The target is an Apea-like HEPN domain-containing protein from Gammaproteobacteria: MGKINVFLATYSDDQIYLEMIERLVNEHPVEGCVPESIKYSSFSRMWIVMSVGSIETMITEWTKDQPMLFDLRHYADNNSNEEKIQSLINSFKLRGILIEEEYFKDYLAIKYIRNAYVHGGWNKKQKDYVQQRGFRTNFMMFEKSNFDRFRKVHYHIQKYLGLFKLQNDHLSRANSDLLHSRSQIFEMG

The starting design is a 63-residue minibinder: MDYFIVDKEFDLDNPAQTELAILALILKLPFYKERYKLTSDPEEKKRLQEKIDETEDIIRKLR

In silico complex, binder last:
């Protein structure tokens, strides 16, 4: 037999917005005397808020739309982001999706970076975790290499979520076919 | 359509991965067909028709 590569990307408003911010970072130098690090800082903040928001919103919408097919109870019930991330990892493992856990640990750090920006300061434990993952926690945390790292983490998380979604859509279609077949038998009269 | 990304090499010796590859290809077809309807370039229409035919052939062979 063999192997087949499949690439499929659907787009939402969030994905288009993320791509537009990335273009701004890469294609529109700030005029005059503004250092490059300030440009990356300005656009990376917008990008991180949208990146985390899109992932969290997508998980929320999936559990609402198909609660029987998405076992995310531990994600919703957990009190800490650490437990939420671990429950997500466990859900992927239960489904047999091969993941690199390091991307989930880095995603947790990115959530803490977003929190520090949104709330105007660092929680000590969260700052320590971000530093342990190798992210800077000062204005340099939005430099190009860190921004490229944020994009890489987002892409891998989205890839794993896409496989999870594909698997659940497959299960949903199988259930629908079974229910429709039984319904047709009962309605043929 | 729901937002998601599939970027994966599927191992066709694994039946579960084959089923997911089939579904991903089925979900890809509407994007080719929509582009086919929207383009006025005859060469692009021909190329898109070839992609549609190839994708449908692959799906049929994997089932």
């Amino acid at each position: 037999m063999g192997k087949i590569n499949v690439f499929l990307a659907t787009y939402s408003d969030d994905q288009i917005y993320l791509e537009m911010i990335e273009r701004l970072v890469n294609e529109h130098p700030v005029e005059g005397c503004v250092p490059e690090s300030i440009k990356y800082s300005s656009f990376s903040r917008m990008w991180i808020v949208m990146s985390v928001g899109s992932i969290e919103t997508m998980i929320t919408e999936w559990t609402k739309d198909q609660p029987m097919l998405f076992d995310l109870r531990h994600y919703a019930d957990n009190n800490s982001n650490e437990e939420k991330i671990q429950s997500l990892i466990n859900s992927f493992k239960l489904r047999g999706i091969l993941i690199e856990e390091e991307y989930f640990k880095d995603y947790l750090a990115i959530k803490y970076i977003r929190n520090a920006y949104v709330h105007g300061g660092w929680n000590k434990k969260q700052k320590d975790y971000v530093q342990q993952r190798g992210f800077r926690t000062n204005f340099m945390m939005f430099e190009k290499s860190n921004f490229d790292r944020f994009r890489k983490v987002h892409y891998h998380i989205q890839k794993y979520l896409g496989l999870f979604k594909l698997q659940n859509d497959h299960l949903s279609r199988a259930n629908s076919d079974l229910l429709h077949s039984r319904s047709q038998i009962f309605e043929m009269g | 359509m729901d937002y998601f990304i599939v970027d994966k090499e599927f191992d066709l010796d694994n039946p579960a991965q084959t089923e997911l590859a089939i579904l991903a290809l089925i979900l890809k077809l509407p994007f080719y067909k929509e582009r086919y309807k929207l383009t006025s370039d005859p060469e692009e229409k021909k190329r898109l028709q070839e992609k549609i035919d190839e994708t449908e052939d692959i799906i049929r062979k994997l089932r």

The site combines the target's N-terminal strand, K3 to A9, with its flanking loops and a helical surface running from Y155 to R173. The binder lays its own strand alongside, making backbone hydrogen bonds to target G2, I4, V6, L8 and T10, and rests its first helix against target V6, L166 and H170. All structures and outcomes here are computed rather than measured, so real binding may differ. Each round starts from the template, meaning the best design so far, and is compared with it.

Round 1 makes the substitution I5→W in the binder's strand, and the variant is predicted to bind far more weakly. Isoleucine lies against target Y155, whereas with tryptophan the binder cannot be placed reliably. The large indole may not fit beside the target helix while the strands stay paired. The template keeps I5.

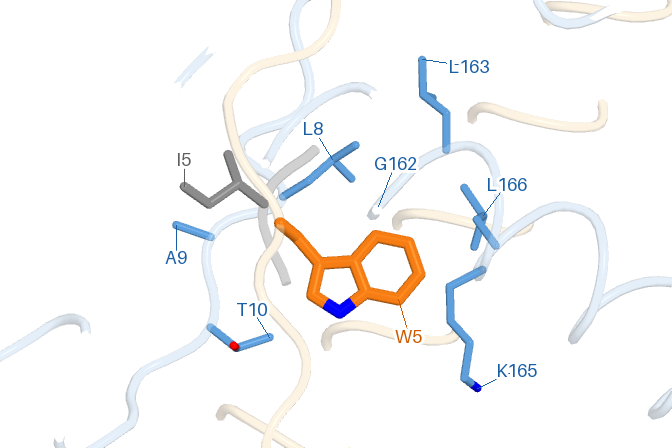
I5→W near target L8, T10, G162 and L166, with the old side chain in gray, the new one in orange and target residues in blue. Dashes in these pictures mark polar contacts in a single prediction; the text goes by what most predictions agree on, which may be fewer bonds.

In round 2, K8→M gives much weaker predicted binding. This strand lysine pairs through its backbone with target V6 and leans on target L163. Methionine could in principle do both, yet no dependable complex emerges. Lysine's charge may matter, but its contacts do not show why. The substitution is dropped.

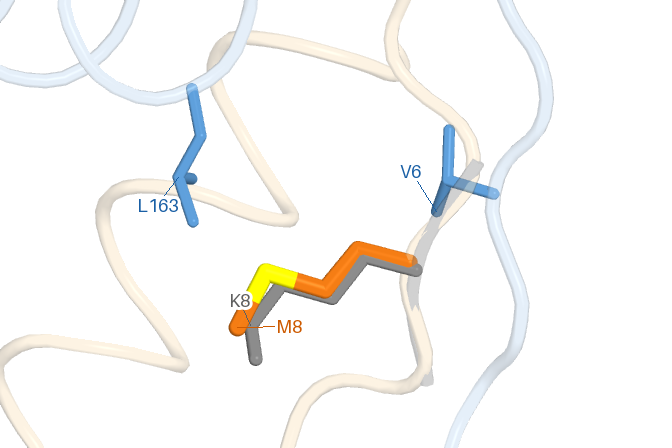
K8→M beside target V6 and L163.

Round 3 tries D7→G, which is expected to bind far more weakly. The aspartate touches target F7, Y155 and K159 and hydrogen-bonds to Y155; the glycine variant has no well-defined position on the target. Removing the side chain probably costs those interactions and also makes the strand more flexible. D7 stays.

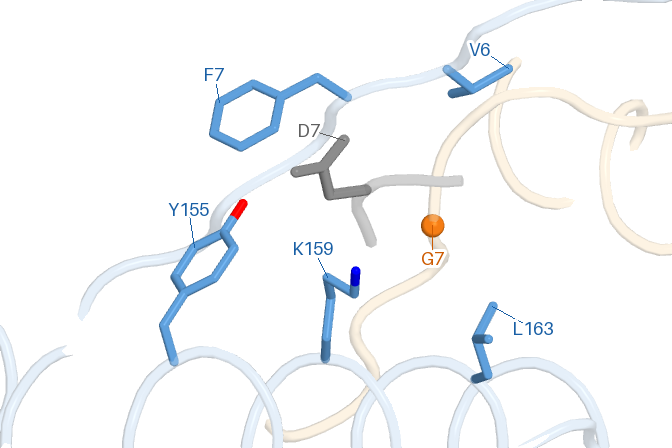
D7→G laid onto the template's pose, with target F7, Y155 and K159.

Round 4 combines K28→R, P30→S and F31→V in the binder's first helix, and the result is predicted to bind more tightly. Arginine keeps lysine's hydrogen bond to the backbone of target F7 and adds contact with target L8. Valine still meets target T10 but gives up phenylalanine's contact with L8. Position 30 makes no lasting contact either way, though replacing proline may steady the helix. No substitution can be credited alone, and all three enter the template.

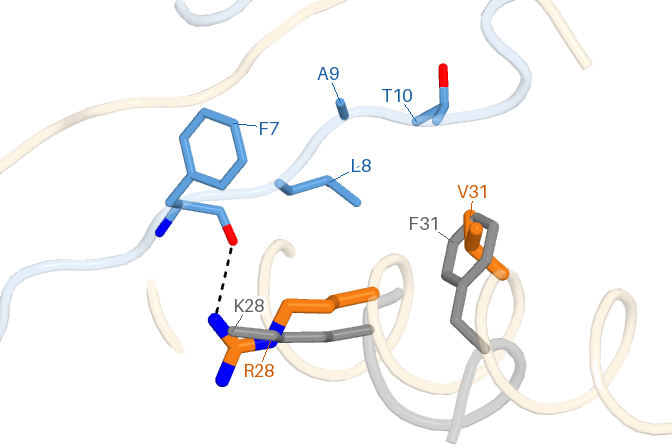
F31→V and K28→R along target F7, L8, A9 and T10.

With I5→L in round 5, predicted binding becomes tighter. In the template, isoleucine reaches target Y155 and Q158; leucine keeps both and adds target F7 and K159, although binder V31 loses its contact with target T10. Leucine has the same size but branches farther from the backbone, which seems to help it bridge the target's strand and helix without tryptophan's bulk. L5 is carried forward.

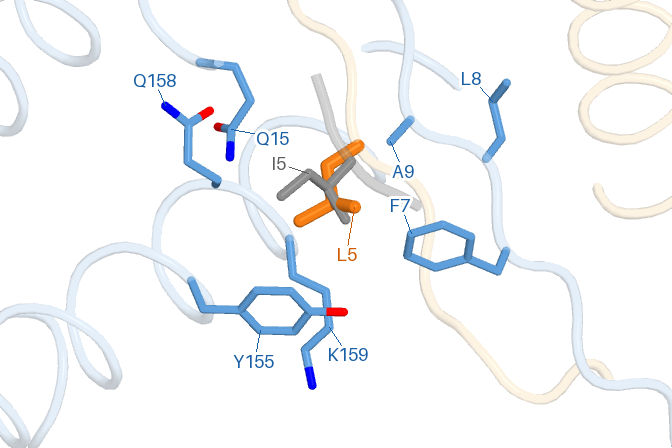
I5→L among target F7, Y155, Q158 and K159.

Round 6 brings together D2→Y, L5→F and V6→W, and the design is predicted to bind far more weakly. In the template, the backbones of D2 and V6 hydrogen-bond to target T10 and L8 respectively, while L5 sits between target F7 and Y155. The variant's placement is uncertain. Adjacent aromatic rings may overcrowd the strand, but their effects cannot be separated from that of the loop tyrosine. None is kept.

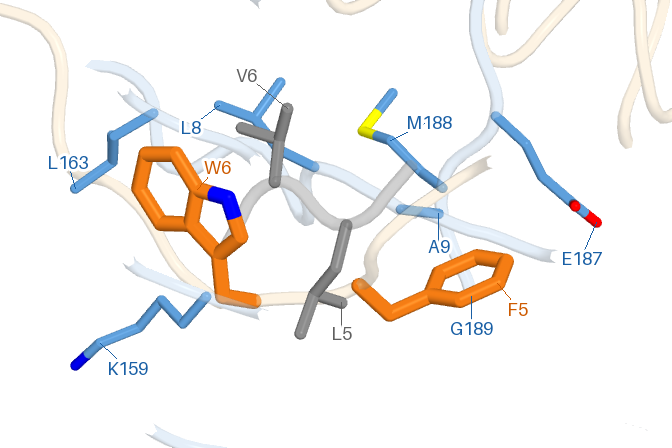
L5→F and V6→W with target L8, A9, K159 and L163.

Round 7 pairs V6→I with L23→A, for tighter predicted binding. Isoleucine preserves the backbone bond to target L8, while its packing shifts from that residue to target G162, L163 and L166. In the binder's helix, alanine retains only target H170, giving up L166, D169 and R173. Elsewhere, binder M1 gains target T10 and binder L27 gains target L8, while binder F4, F10 and E19 lose packing against target L8, L166 and H170 respectively. A better fit at position 6 may outweigh these losses, or the smaller residue 23 may let the helix settle. Both join the template.

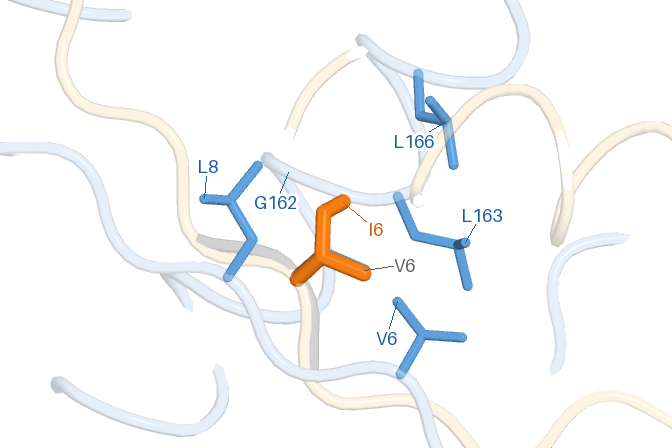
V6→I amid target L8, G162, L163 and L166.

In round 8, F4→L, E9→S and R28→I yield a design expected to bind more weakly. Leucine maintains the backbone bonds to target T10 but trades packing against T10 and L166 for target G162. Serine hydrogen-bonds to target N5 but forfeits the salt bridge to target K3. Isoleucine still touches target L8, without arginine's bond to the target F7 backbone. The lost polar interactions are a plausible cause, and the template stands.

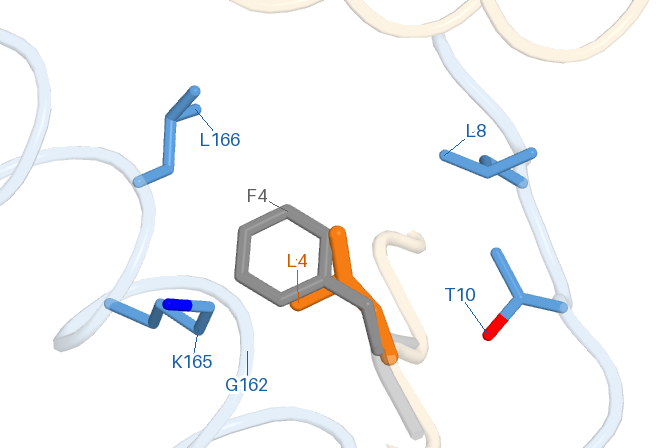
F4→L near target T10, G162, K165 and L166.

Round 9 introduces D2→Y, Y3→T and R28→I, and modelled binding is much weaker. Tyrosine at position 2 keeps the backbone bond to target T10 and removes a negative charge near target E61. Threonine still touches target Q15 and gains a hydrogen bond to target S12, but loses the bond to Q15 and the packing against target T10 and Q158. Isoleucine again lacks the bond to target F7. These losses appear to exceed any relief of charge repulsion, and the set is discarded.

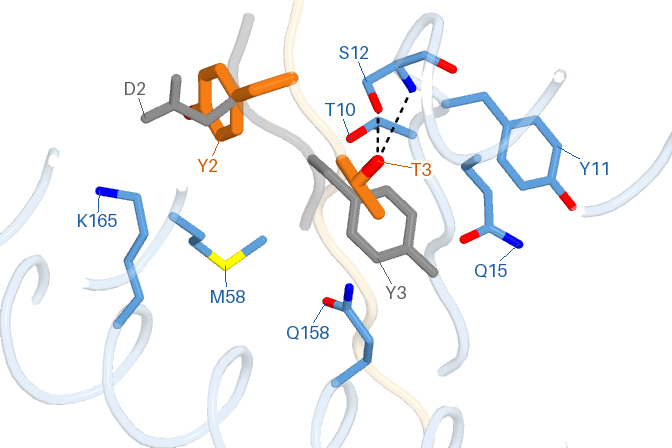
Y3→T and D2→Y with target T10, S12, Q15 and Q158.

I26→E, in round 10, leaves predicted binding about the same. Neither side chain at this helix position engages the target consistently, which probably explains why a new charge is tolerated. Elsewhere, binder I6 picks up target L8 and binder M1 lets go of target T10. The template retains I26.

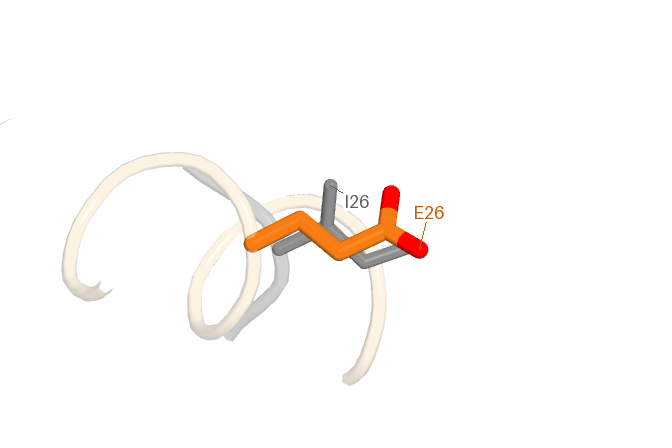
I26→E, with no target residue close enough to be drawn.

Round 11 places E19→W in the same helix, and the variant is predicted to bind far more weakly. Glutamate only grazes target H170, whereas tryptophan lies against target L179 and R182, beyond the main site. The added contacts do not explain the decline, though a large hydrophobic ring may be poorly suited to this peripheral position. E19 remains.

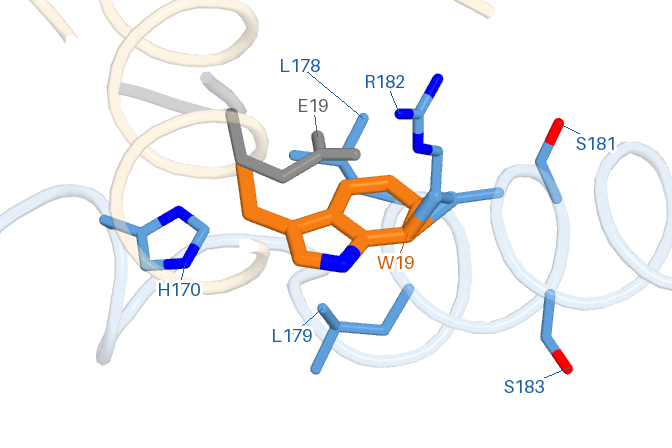
E19→W with target H170, L179 and R182.

Round 12 applies D2→E, K8→L and L20→M, and predicted affinity falls sharply. The template residues engage target T10 from the loop, V6 and L163 from the strand, and L166 and H170 from the helix. The variant has no trustworthy arrangement to compare with these. Losing K8 is a reasonable suspect given round 2, but the other substitutions may contribute. The template is unchanged.

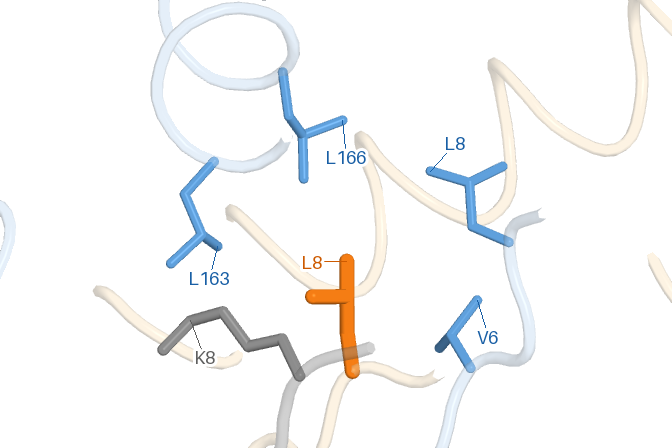
K8→L near target V6, L8, L163 and L166.

F10→M, L20→F and A21→L make up round 13 and together are expected to bind much more weakly. Binder F10 pairs with target I4 and touches target V6, L20 rests on target L166 and H170, and A21 just brushes target I4 and V6. The altered binder finds no clear seat, perhaps because the larger helix residues disrupt the packing where its strand and helix meet the target. All three are set aside.

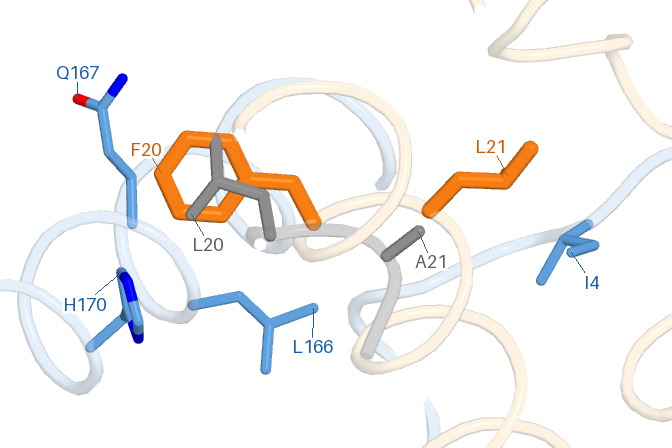
L20→F and A21→L with target I4, L166, Q167 and H170.

Round 14 tests E9→D with A24→V, and the computed binding is far weaker. In the template, E9 forms the salt bridge to target K3 and A24 sits against target L166; the variant's contacts are too uncertain to read. Aspartate may be too short for the bridge, and valine is both bulkier than alanine and less suited to a helix. Neither is adopted.

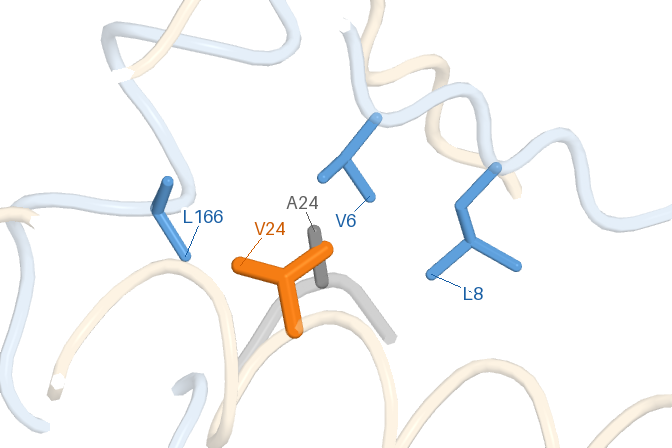
A24→V beside target V6, L8 and L166.

In round 15, Y3→H and K8→Q produce a binder predicted to bind more weakly. Histidine stays against target Q15 and Q158 and hydrogen-bonds to Q158 and the target T10 backbone, but loses tyrosine's bond to Q15 and its packing against T10. Glutamine reproduces lysine's contacts with target V6 and L163. The smaller ring or the missing charge could be responsible, though with contacts also gained elsewhere the cause is unclear. Y3 and K8 stay.

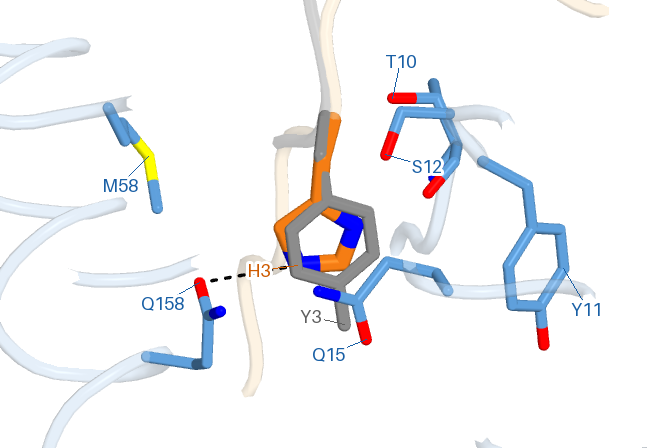
Y3→H among target T10, S12, Q15 and Q158.

Round 16 changes the strand with I6→R and K8→S, giving far weaker predicted binding. Template I6 fits against target G162, L163 and L166, and K8 also covers L163. The variant cannot be positioned with confidence. Arginine would bring a charge into a nonpolar patch, and serine would probably leave L163 less covered. The template carries on without them.

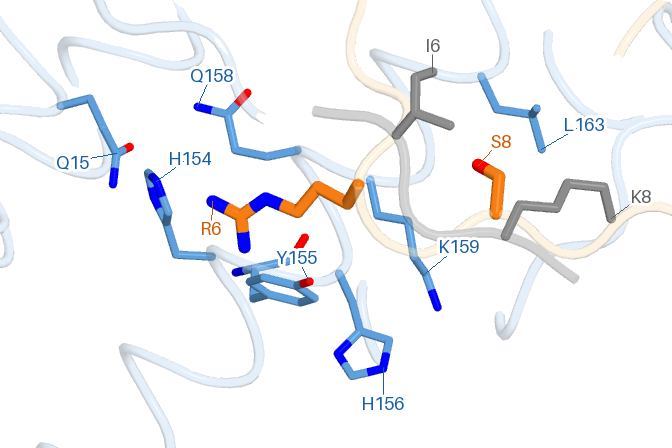
I6→R and K8→S laid onto the template's pose, with target Y155, Q158, K159 and L163.

Round 17 makes E9→R, and this design is predicted to bind much more weakly. Glutamate lies against target K3 and N5 and pairs with the charge of K3; with arginine, no reliable complex is obtained. The reversal likely turns attraction into repulsion, consistent with the declines when serine or aspartate appears here alongside other substitutions. E9 is retained.

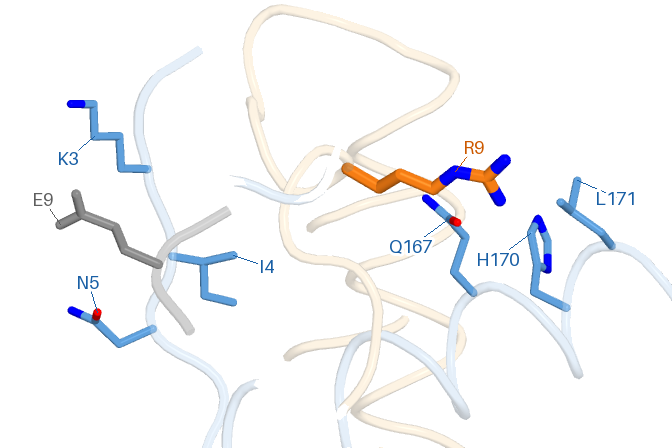
E9→R laid onto the template's pose, with target K3, I4 and N5.

Round 18 alters the binder's N-terminal loop with Y3→H and F4→M, and expected binding weakens greatly. Template Y3 contacts target T10, Q15 and Q158, while F4 spans target T10, K165 and L166. Where the variant sits is unresolved. The two original rings may jointly anchor this end of the strand, although neither substitution is tested alone. Both are rejected.

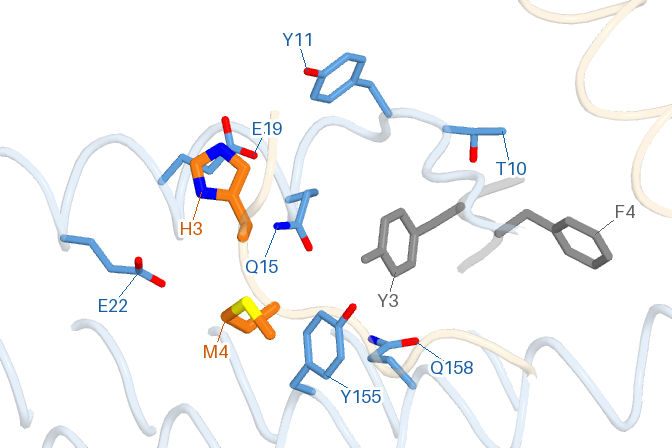
F4→M and Y3→H laid onto the template's pose, with target T10, Y11, Q15 and Q158.

The best design overall is the template from round 7, which carries I5→L, V6→I, L23→A, K28→R, P30→S and F31→V. It has a confidently modelled interface and is predicted to bind far more tightly than the starting design.

Its sequence is: MDYFLIDKEFDLDNPAQTELAIAALILRLSVYKERYKLTSDPEEKKRLQEKIDETEDIIRKLR

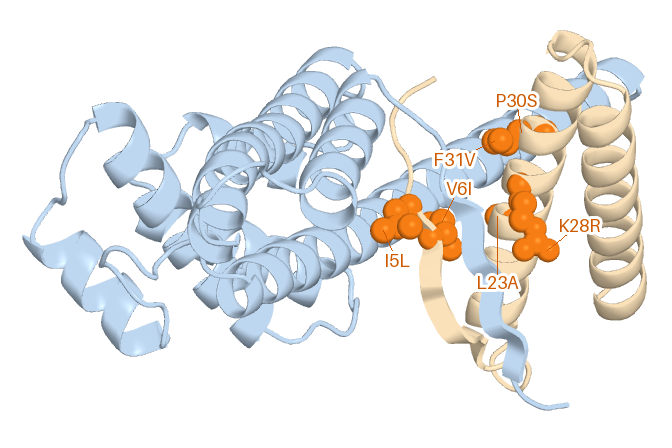
The whole final complex, with the target in pale blue, the binder in pale orange and the side chains that differ from the start as orange spheres.

The predictions favor a binder whose residues 4 to 12 pair with the target backbone from T10 to G2, with side chains that also reach the neighboring target helix. Medium-sized aliphatic residues suit the center: leucine at position 5, between target F7 and Y155, and isoleucine at 6, against target G162, L163 and L166. Next come aspartate at 7 for the hydrogen bond to target Y155, lysine at 8 over target L163, and glutamate at 9 opposite target K3. Aromatic residues at binder positions 3, 4 and 10 also appear preferable, though that evidence comes only from combined substitutions.

In the binder's helix, the favored design has leucine at 20 and alanines at 23 and 24 facing target L166 and H170, with arginine at 28 reaching the backbone of target F7. Position 26 tolerates a charge. The predictions argue against tryptophan at 5 or 19, glycine at 7, methionine at 8 and arginine at 9. Less directly, they discourage very large or charged residues at 6, other neutral residues at 8, extra bulk at 20, 21 or 24, and a side chain at 28 that cannot donate a hydrogen bond.